A phenylalanine near the end of the target chain sits on a strand, where a histidine and a tyrosine from the starting nanobody lean against it. The target is a DUF3828 domain-containing protein from Hymenobacter.

Target sequence: MLVSCACTHSASEETTASGAERPVPAHTTTDTAATPVAVVQQFLRWYAPQADELNQLPLVPAAYSEDSTDIYAVDLEAVDSYLTTLRSSGYVSAAYAAARRAEYQQWADTLRLHPQYDGPPAGFDYDPIIFSQDAEELTELLRATPHLQHHTTDSAQVVLPQPSHAQMPRTGLAFGLSRHTGHWQIDKIWPVFTD

Starting nanobody (VHH): EVQLVESGGGLVEAGGSLRLSCVASGLTYTPYSMAWFRQVPGQEREFVSHISADGDTTYYADSVKGRFTISRDNAKNAMYLQMNELKPDDTAVYYCAAIRTFPFGSSPRGEPDFWGQGTQVTVSS

Backbone model:
């Protein structure tokens, strides 16, 4: 499992996790790369080819106890490596990583105090970026027409609508973004009803 | 095993009010959001309202907005539907549903993982 520091940087510093880098394209990217919508779409395009590999990381593996009963526990080193990889995209913020790390820490504490024995704990069997058990939904999200809302100078929300289920209202995937040092980054991702 | 038990249904005249309750038992330590659905015999089940796991975000079908209010009390593992200005078209069996959320909010697409057995609401004209 990999563990790395998650950092938010302007163009001049990111040399650590993925081979030295400077994220900057010498190319000043197009204005599309600078908009909240573009950031969301570019993040998902970055995520798509590696989603399966990332979802195979054992963030909450089974661990054995003395009585040979499997107990599920959060592997915080794996969580840190996972979050560092997401941060290396440049599209998700330190705030996103910190919030997610805090959620995993809370669940690590909960599972330690109240062990679960019956298969993977509920809520850990979804892709945590797109909130889906169906990997084909990422293709649908990449084709969705984005809706920009709550847009201010430094804050924005982007919603990607999804097909409605016959009995359910239409849902979508929401992205909360903020702007720092001239760059938009994703702070939060969550499902919403869009009707 | 999670079980959801609805109560509070009954017969009421048009314009009247009812309050439905749903109590969950067999909890895991996973947060869940909750919803109300209703069904008239011979018809597909219809979404009524949804409330987030922390209780802060609610959503309503257009047919009930302004008349129905969803709420929850997580200390009691209970959800409520206050139904005001009831109409004959509100006559149905009302179902409580729960949607597991963890670590990242609601389950995919908001599809329920658990259902109650239903409580009858009948609104006479």
């Amino acid at each position: 499992m990999l563990v790395s520091c998650a950092c938010t940087h302007s163009a001049s510093e990111e040399t650590t996790a993925s081979g030295a880098e400077r994220p900057v394209p010498a190319h000043t990217t197009t204005d599309t790369a600078a908009t909240p919508v573009a950031v969301v779409q570019q993040f998902l395009r970055w995520y798509a080819p590696q989603a399966d590999e990332l979802n195979q990381l054992p963030l909450v593996p089974a661990a054995y106890s003395e009585d040979s009963t499997d107990i599920y526990a959060v592997d915080l080193e794996a969580v840190d490596s996972y979050l560092t990889t997401l941060r290396s995209s440049g599209y998700v913020s330190a705030a996103y990583a910190a919030a997610r790390r805090a959620e995993y820490q809370q669940w690590a504490d909960t599972l330690r105090l109240h062990p679960q024995y019956d298969g993977p704990p509920a809520g850990f069997d979804y892709d945590p970026i797109i909130f889906s058990q169906d990997a084909e939904e990422l293709t649908e999200l990449l084709r969705a027409t984005p809706h920009l809302q709550h847009h201010t100078t430094d804050s924005a929300q982007v919603v990607l609508p999804q097909p409605s289920h016959a009995q359910m209202p239409r849902t979508g995937l929401a992205f909360g973004l903020s702007r720092h040092t001239g760059h938009w980054q994703i702070d939060k991702i969550w499902p919403v009803f869009t009707d | 095993e999670v079980q959801l038990v609805e109560s509070g249904g009954g017969l009421v005249e048009a314009g009247g009010s009812l309050r439905l309750s749903c109590v969950a038992s067999g909890l895991t330590y996973t947060p869940y959001s909750m919803a109300w659905f209703r069904q008239v015999p011979g018809q597909e089940r219809e979404f009524v309202s949804h409330i987030s796991a922390d209780g802060d975000t609610t959503y309503y079908a257009d047919s009930v907005k302004g008349r129905f209010t969803i709420s929850r009390d997580n200390a009691k593992n209970a959800m409520y539907l206050q139904m005001n200005e009831l109409k004959p078209d509100d006559t149905a069996v009302y179902y409580c549903a729960a949607i597991r959320t963890f670590p990242f909010g609601s389950s995919p697409r908001g599809e329920p993982d658990f259902w109650g057995q239903g409580t009858q609401v009948t609104v006479s004209s």

Nothing here is measured in a lab: every structure and outcome is a computed prediction. Numbering runs sequentially along each chain, with no antibody scheme. Mutations are always in the binder and are made on the current lead, the best design so far, which at first is the starting nanobody.

Problem: What happens with Y to A at position 59, in CDR2, and F to E at position 104, in CDR3?

Solution: Predicted binding is greatly reduced, and the binder cannot be placed reliably. In the current lead, Y59 rests on target P169 and F193, while binder F104 grazes target E103. Losing the tyrosine ring or bringing two acids together could each be responsible.

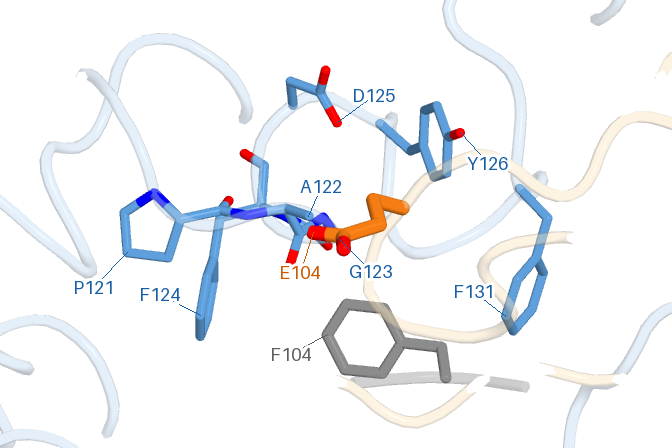
F to E at position 104, laid onto the earlier pose near target F124 and Y126, with the old side chain gray, the new one orange and target residues blue. The close-ups each come from a single predicted structure, whose polar contacts are dashed; some don't hold up in repeat predictions, and the text doesn't count them.

Problem: How do F to V at position 104 and S to Q at position 106 fare in CDR3?

Solution: Predicted binding is essentially unchanged, so the current lead stays. The old side chains only brush target E103, F131 and P191, and the new ones only brush target D125 and Y126. The binder shifts, exchanging some framework contacts for others without evident gain.

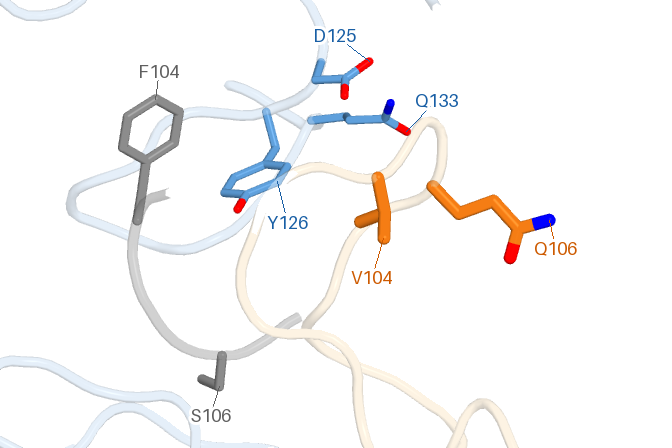
F to V at position 104 and S to Q at position 106 near target D125 and Y126, with the old binder laid onto the new pose.

Problem: What follows from Y to H at position 29, in CDR1, with R to E at position 109, in CDR3?

Solution: The design scores far below the current lead and has no dependable pose. Binder Y29 originally hydrogen-bonds to target H114, and binder R109 forms a salt bridge with target E137. Reversing that charge is a plausible cause, though it is not tested alone.

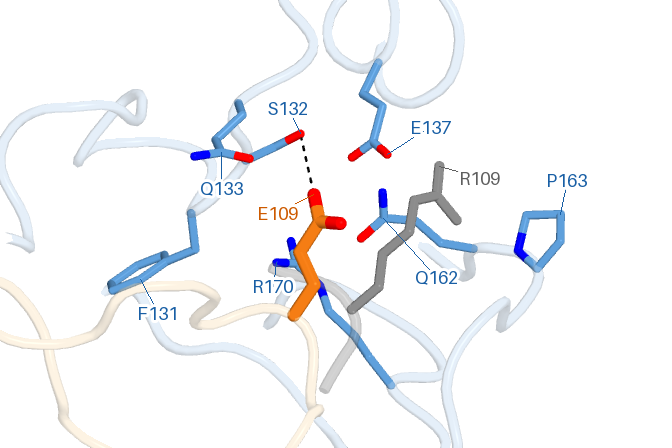
R to E at position 109, near target E137 and Q162.

Problem: What does E to I at position 111 do in CDR3?

Solution: Predicted binding is reduced. Binder E111 hardly reaches target H165, and the mutant's placement is uncertain, so contacts do not explain the loss. The position may prefer a polar side chain.

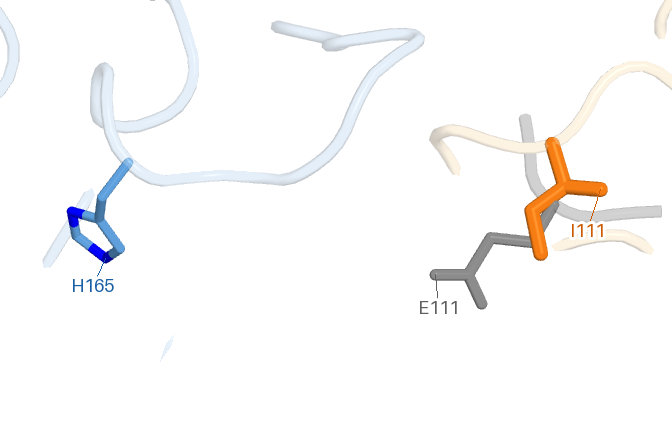
E to I at position 111, beside target H165.

Problem: What comes of F to Y at position 102 and S to V at position 107, both in CDR3?

Solution: Predicted binding is greatly improved, and this becomes the current lead. Binder position 102 goes from skimming target G123 and F124 to nestling against target Y126, F131, S132 and Q133. Where serine has no stable partner, binder V107 covers target P191, V192 and F193, a nonpolar strand that plausibly suits valine. Hydrogen bonds also appear from the binder P103 backbone to target Y126, and from binder E111 to the target A166 backbone.

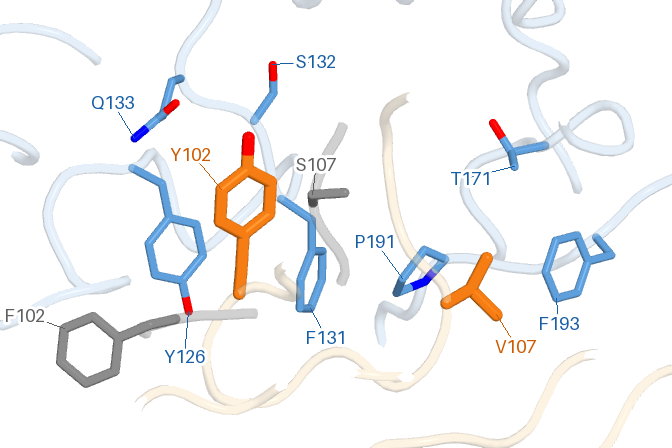
F to Y at position 102 and S to V at position 107 near target Y126, F131 and F193, with the old binder laid onto the new pose.

Problem: How does CDR3 respond to G to A at position 105?

Solution: The design scores above the current lead and replaces it. Glycine scarcely meets target F131 and P191, whereas alanine sits against both, and binder Y102 gains a hydrogen bond to the target Q133 backbone. The added methyl probably fills a small gap and may steady the loop.

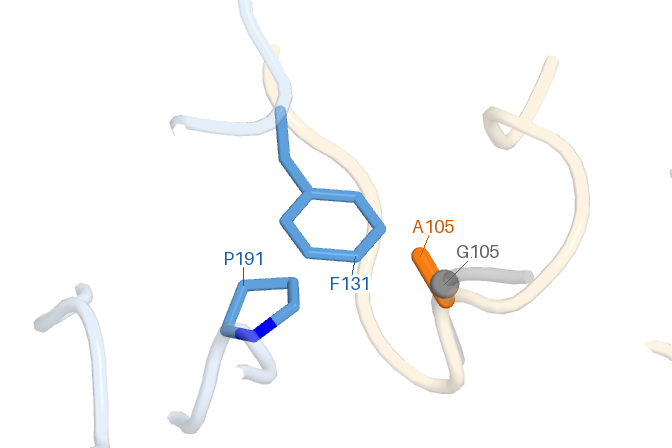
G to A at position 105, near target F131 and P191.

Problem: What about H to G at position 50, in CDR2?

Solution: Predicted binding is sharply reduced. Histidine lies against target F193, while glycine makes no lasting contact. The pose shifts, binder Y59 leaves target P169, and binder D62 approaches the like-charged target D195. The histidine ring seems to help seat the binder.

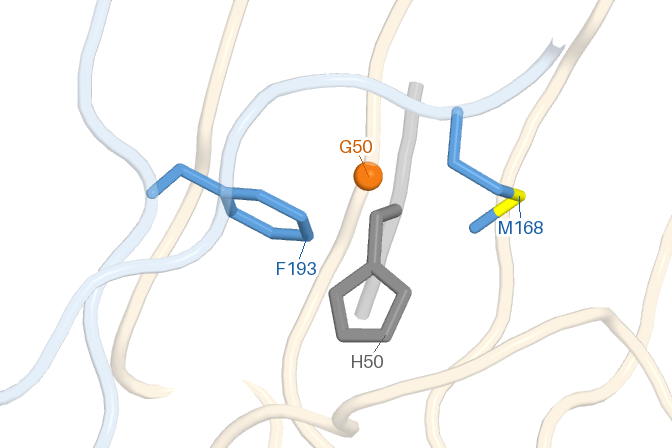
H to G at position 50, near target M168 and F193.

Problem: What is the effect of Y to Q at position 102 with F to L at position 104?

Solution: This pair scores below the current lead. Glutamine keeps target Y126 and F131 but loses S132 and Q133. Binder F104 by now contacts target R100, E103, Y104, W107 and F124, of which leucine retains only E103. Losing broad aromatic surfaces may outweigh a new salt bridge from binder R100 to target D125.

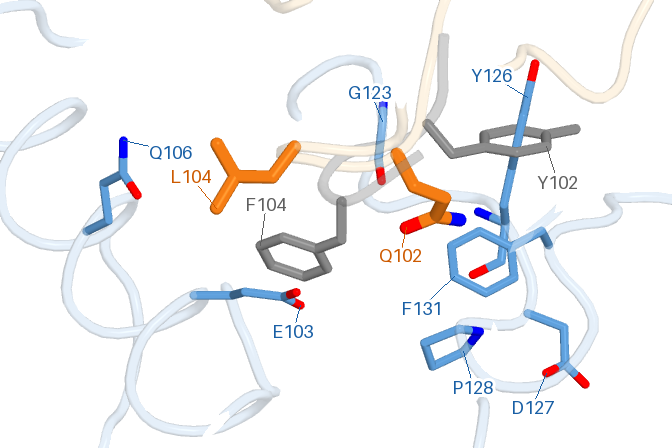
Y to Q at position 102 and F to L at position 104, near target E103, Y126 and F131.

Problem: Where do Y to N at position 59 and R to K at position 109 leave the design?

Solution: It scores far below the current lead. Asparagine still touches target F193 but gives up target P169 and tyrosine's hydrogen bond to the target D195 backbone. Lysine preserves the salt bridge to target E137 but lacks arginine's hydrogen bonds to target Q162 and the F131 backbone. Either loss could matter.

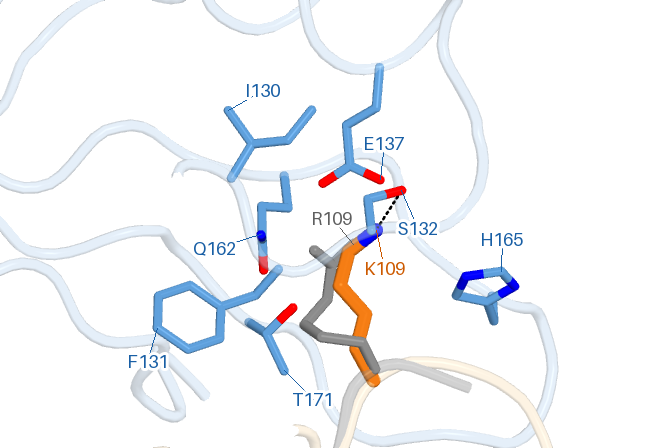
R to K at position 109, near target F131, E137 and Q162.

Problem: What happens with P to W at position 31, in CDR1, and F to L at position 104?

Solution: Predicted binding is reduced. Tryptophan keeps proline's contact with target W107 and adds target L111, Q116 and A122. Leucine, however, loses target R100, W107 and F124. Both designs containing it fall short, which casts suspicion on leucine without isolating it.

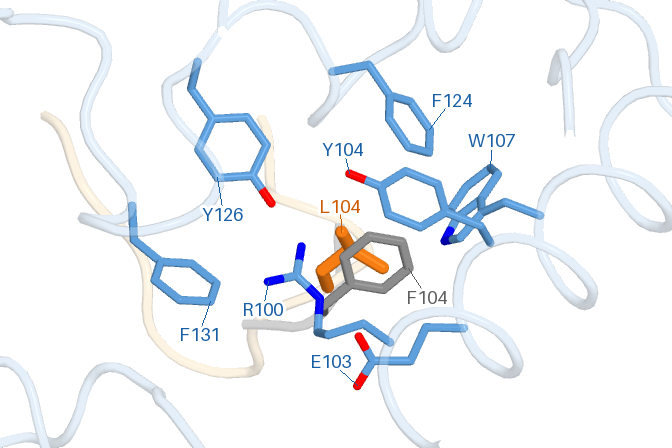
F to L at position 104, near target E103, Y104 and W107.

Problem: How do V to Y at position 107 and R to T at position 109 perform?

Solution: Predicted binding is strongly reduced. Tyrosine covers the same target strand as valine, but threonine only grazes target F131 and H165, giving up arginine's salt bridge and hydrogen bonds. Binder Y102 and P103 lose hydrogen bonds too. The contacts point toward position 109, although tyrosine's bulk may contribute.

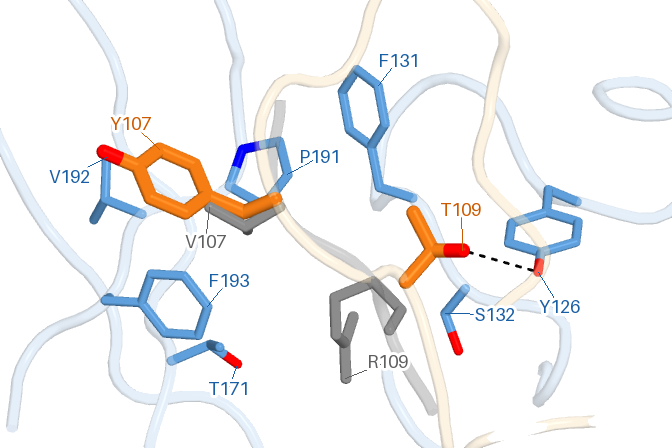
V to Y at position 107 and R to T at position 109, near target F131, P191 and F193.

Problem: What results from Y to I at position 59 with R to K at position 109?

Solution: The combination scores far below the current lead. Isoleucine holds target P169 and F193 but cannot hydrogen-bond to target D195. Lysine again pairs with target E137 without arginine's other hydrogen bonds. Preserving nonpolar contact and charge appears insufficient for these two positions together.

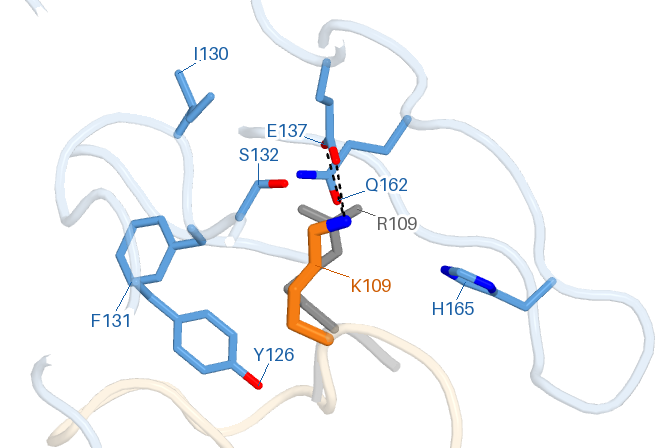
R to K at position 109, near target S132, E137 and Q162.

Problem: What does Y to F at position 102 do alone?

Solution: Predicted binding is about unchanged, and the current lead keeps tyrosine. Phenylalanine has the same neighbours and lacks only the hydrogen bond to the target Q133 backbone. The hydroxyl thus seems dispensable, suggesting that binder V107 supplies much of the earlier paired gain.

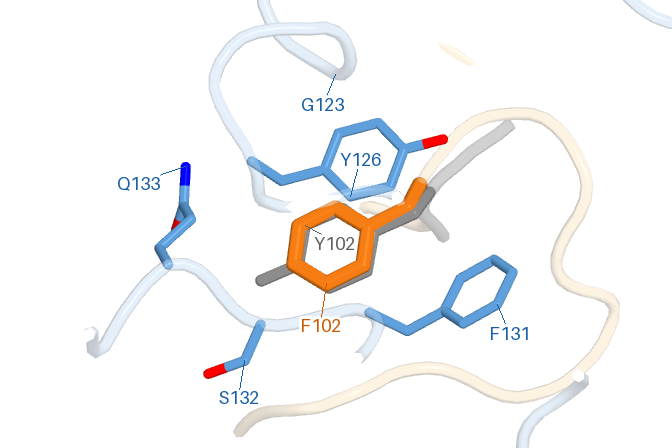
Y to F at position 102, near target Y126, F131 and Q133.

Problem: What about P to N at position 103 and E to D at position 111, both in CDR3?

Solution: Predicted binding is improved, and both mutations enter the current lead. Asparagine makes only glancing contacts where proline rests on target W107, G123, F124 and Y126, and binder F104 loses much of its packing. Aspartate, however, extends glutamate's hydrogen bonding from the backbone of target A166 to those of Q167 and M168, and binder R100 forms a salt bridge with target D125. The shorter acid may fit this loop better, though neither mutation is tested separately.

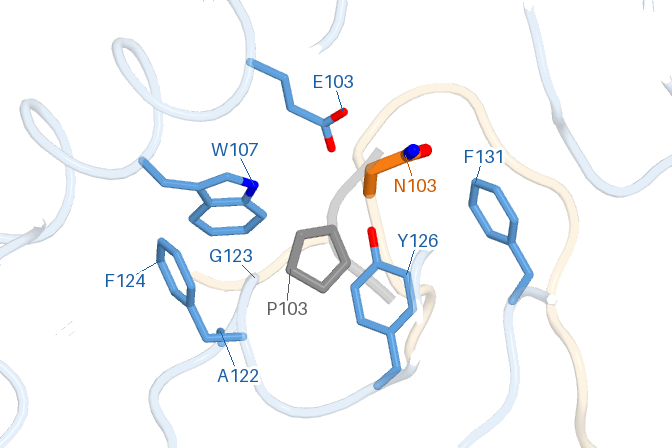
P to N at position 103, near target E103, W107 and Y126.

Problem: How does Y to G at position 102 fare?

Solution: It scores below the current lead. Glycine merely brushes target G123 and Y126, abandoning target F131, S132 and Q133. Since phenylalanine is tolerated here, the ring is probably what counts.

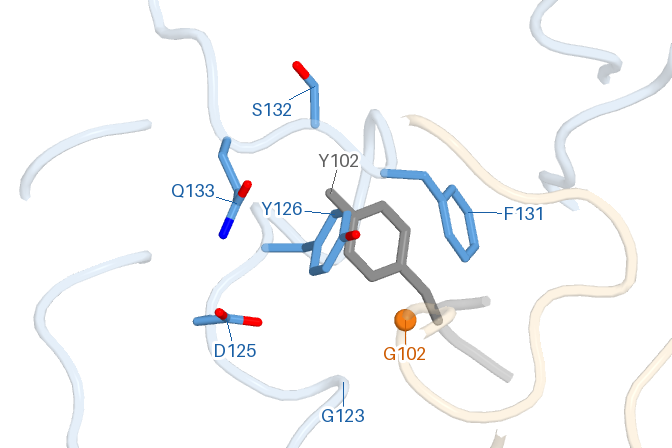
Y to G at position 102, near target Y126, F131 and Q133.

Problem: What follows from F to V at position 104 with P to A at position 108, in CDR3?

Solution: Predicted binding is greatly reduced. The binder moves, with position 104 leaving target W107 for P191 and F193, and position 108 leaving target M168 and F193 for T171. Proline may hold the loop in shape, but the earlier design with valine at 104 also shifts, so the cause remains open.

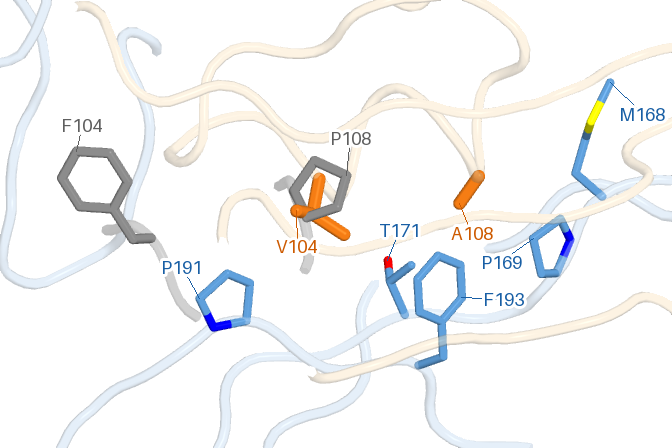
F to V at position 104 and P to A at position 108 near target M168, T171 and F193, with the old binder laid onto the new pose.

Problem: What is the effect of D to F at position 111?

Solution: The design scores below the current lead. The ring lies against target H165, Q167 and M168 but cannot accept aspartate's hydrogen bonds from the backbone. Together with the isoleucine result, this suggests that the target loop prefers a hydrogen-bond acceptor to nonpolar bulk here.

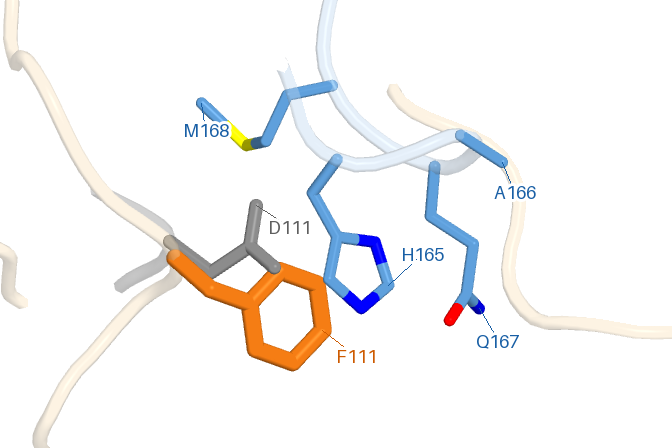
D to F at position 111, beside target H165, A166, Q167 and M168.

Problem: What comes of Y to H at position 29 and T to V at position 30, in CDR1?

Solution: Predicted binding is improved, making this the current lead. Binder position 29 still meets target H114, and position 30 still meets target A122, so local contacts explain little. Elsewhere, binder N103 gains a hydrogen bond to target E103, which may help.

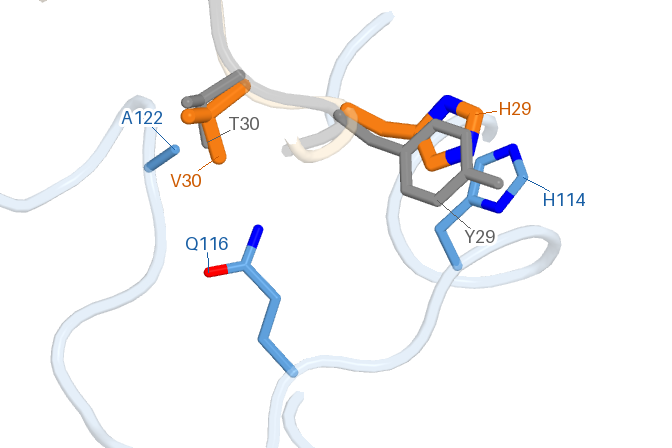
Y to H at position 29 and T to V at position 30, near target H114, Q116 and A122.

This last design is the best overall, scoring far above the start with a confidently predicted interface. It carries the new binder residues H29, V30, Y102, N103, A105, V107 and D111.

Final sequence: EVQLVESGGGLVEAGGSLRLSCVASGLTHVPYSMAWFRQVPGQEREFVSHISADGDTTYYADSVKGRFTISRDNAKNAMYLQMNELKPDDTAVYYCAAIRTYNFASVPRGDPDFWGQGTQVTVSS

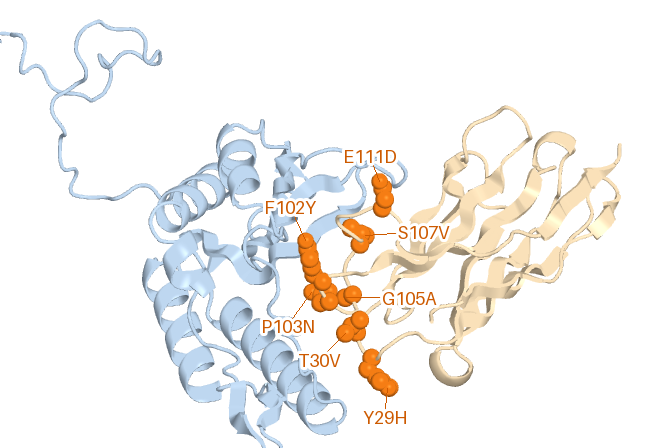
The final complex, with the target pale blue, the binder pale orange and side chains that differ from the start as orange spheres.

What, then, does this target want from a binder? The predictions favor close packing over its strand from P191 to F193, supplied by V107 and P108 in CDR3 and the rings of H50 and Y59 in CDR2. On the binder they also favor alanine over glycine at 105, and an aromatic ring at 102 against target Y126 and F131. Support for binder F104 against target W107, and for binder H29, V30 and N103, comes only from paired mutations, as does that for Y59, V107, P108 and R109.

Around this packing, the predictions favor specific polar partners: arginine at binder position 109 for target E137 and the F131 backbone, and an acid at 111, aspartate in the best design, for the backbone around target Q167. They argue against glycine at binder position 50 or 102 and nonpolar side chains at 111. Replacing binder Y59 or R109 is also best avoided, since every design that does so has greatly reduced predicted binding, even when lysine preserves the charge.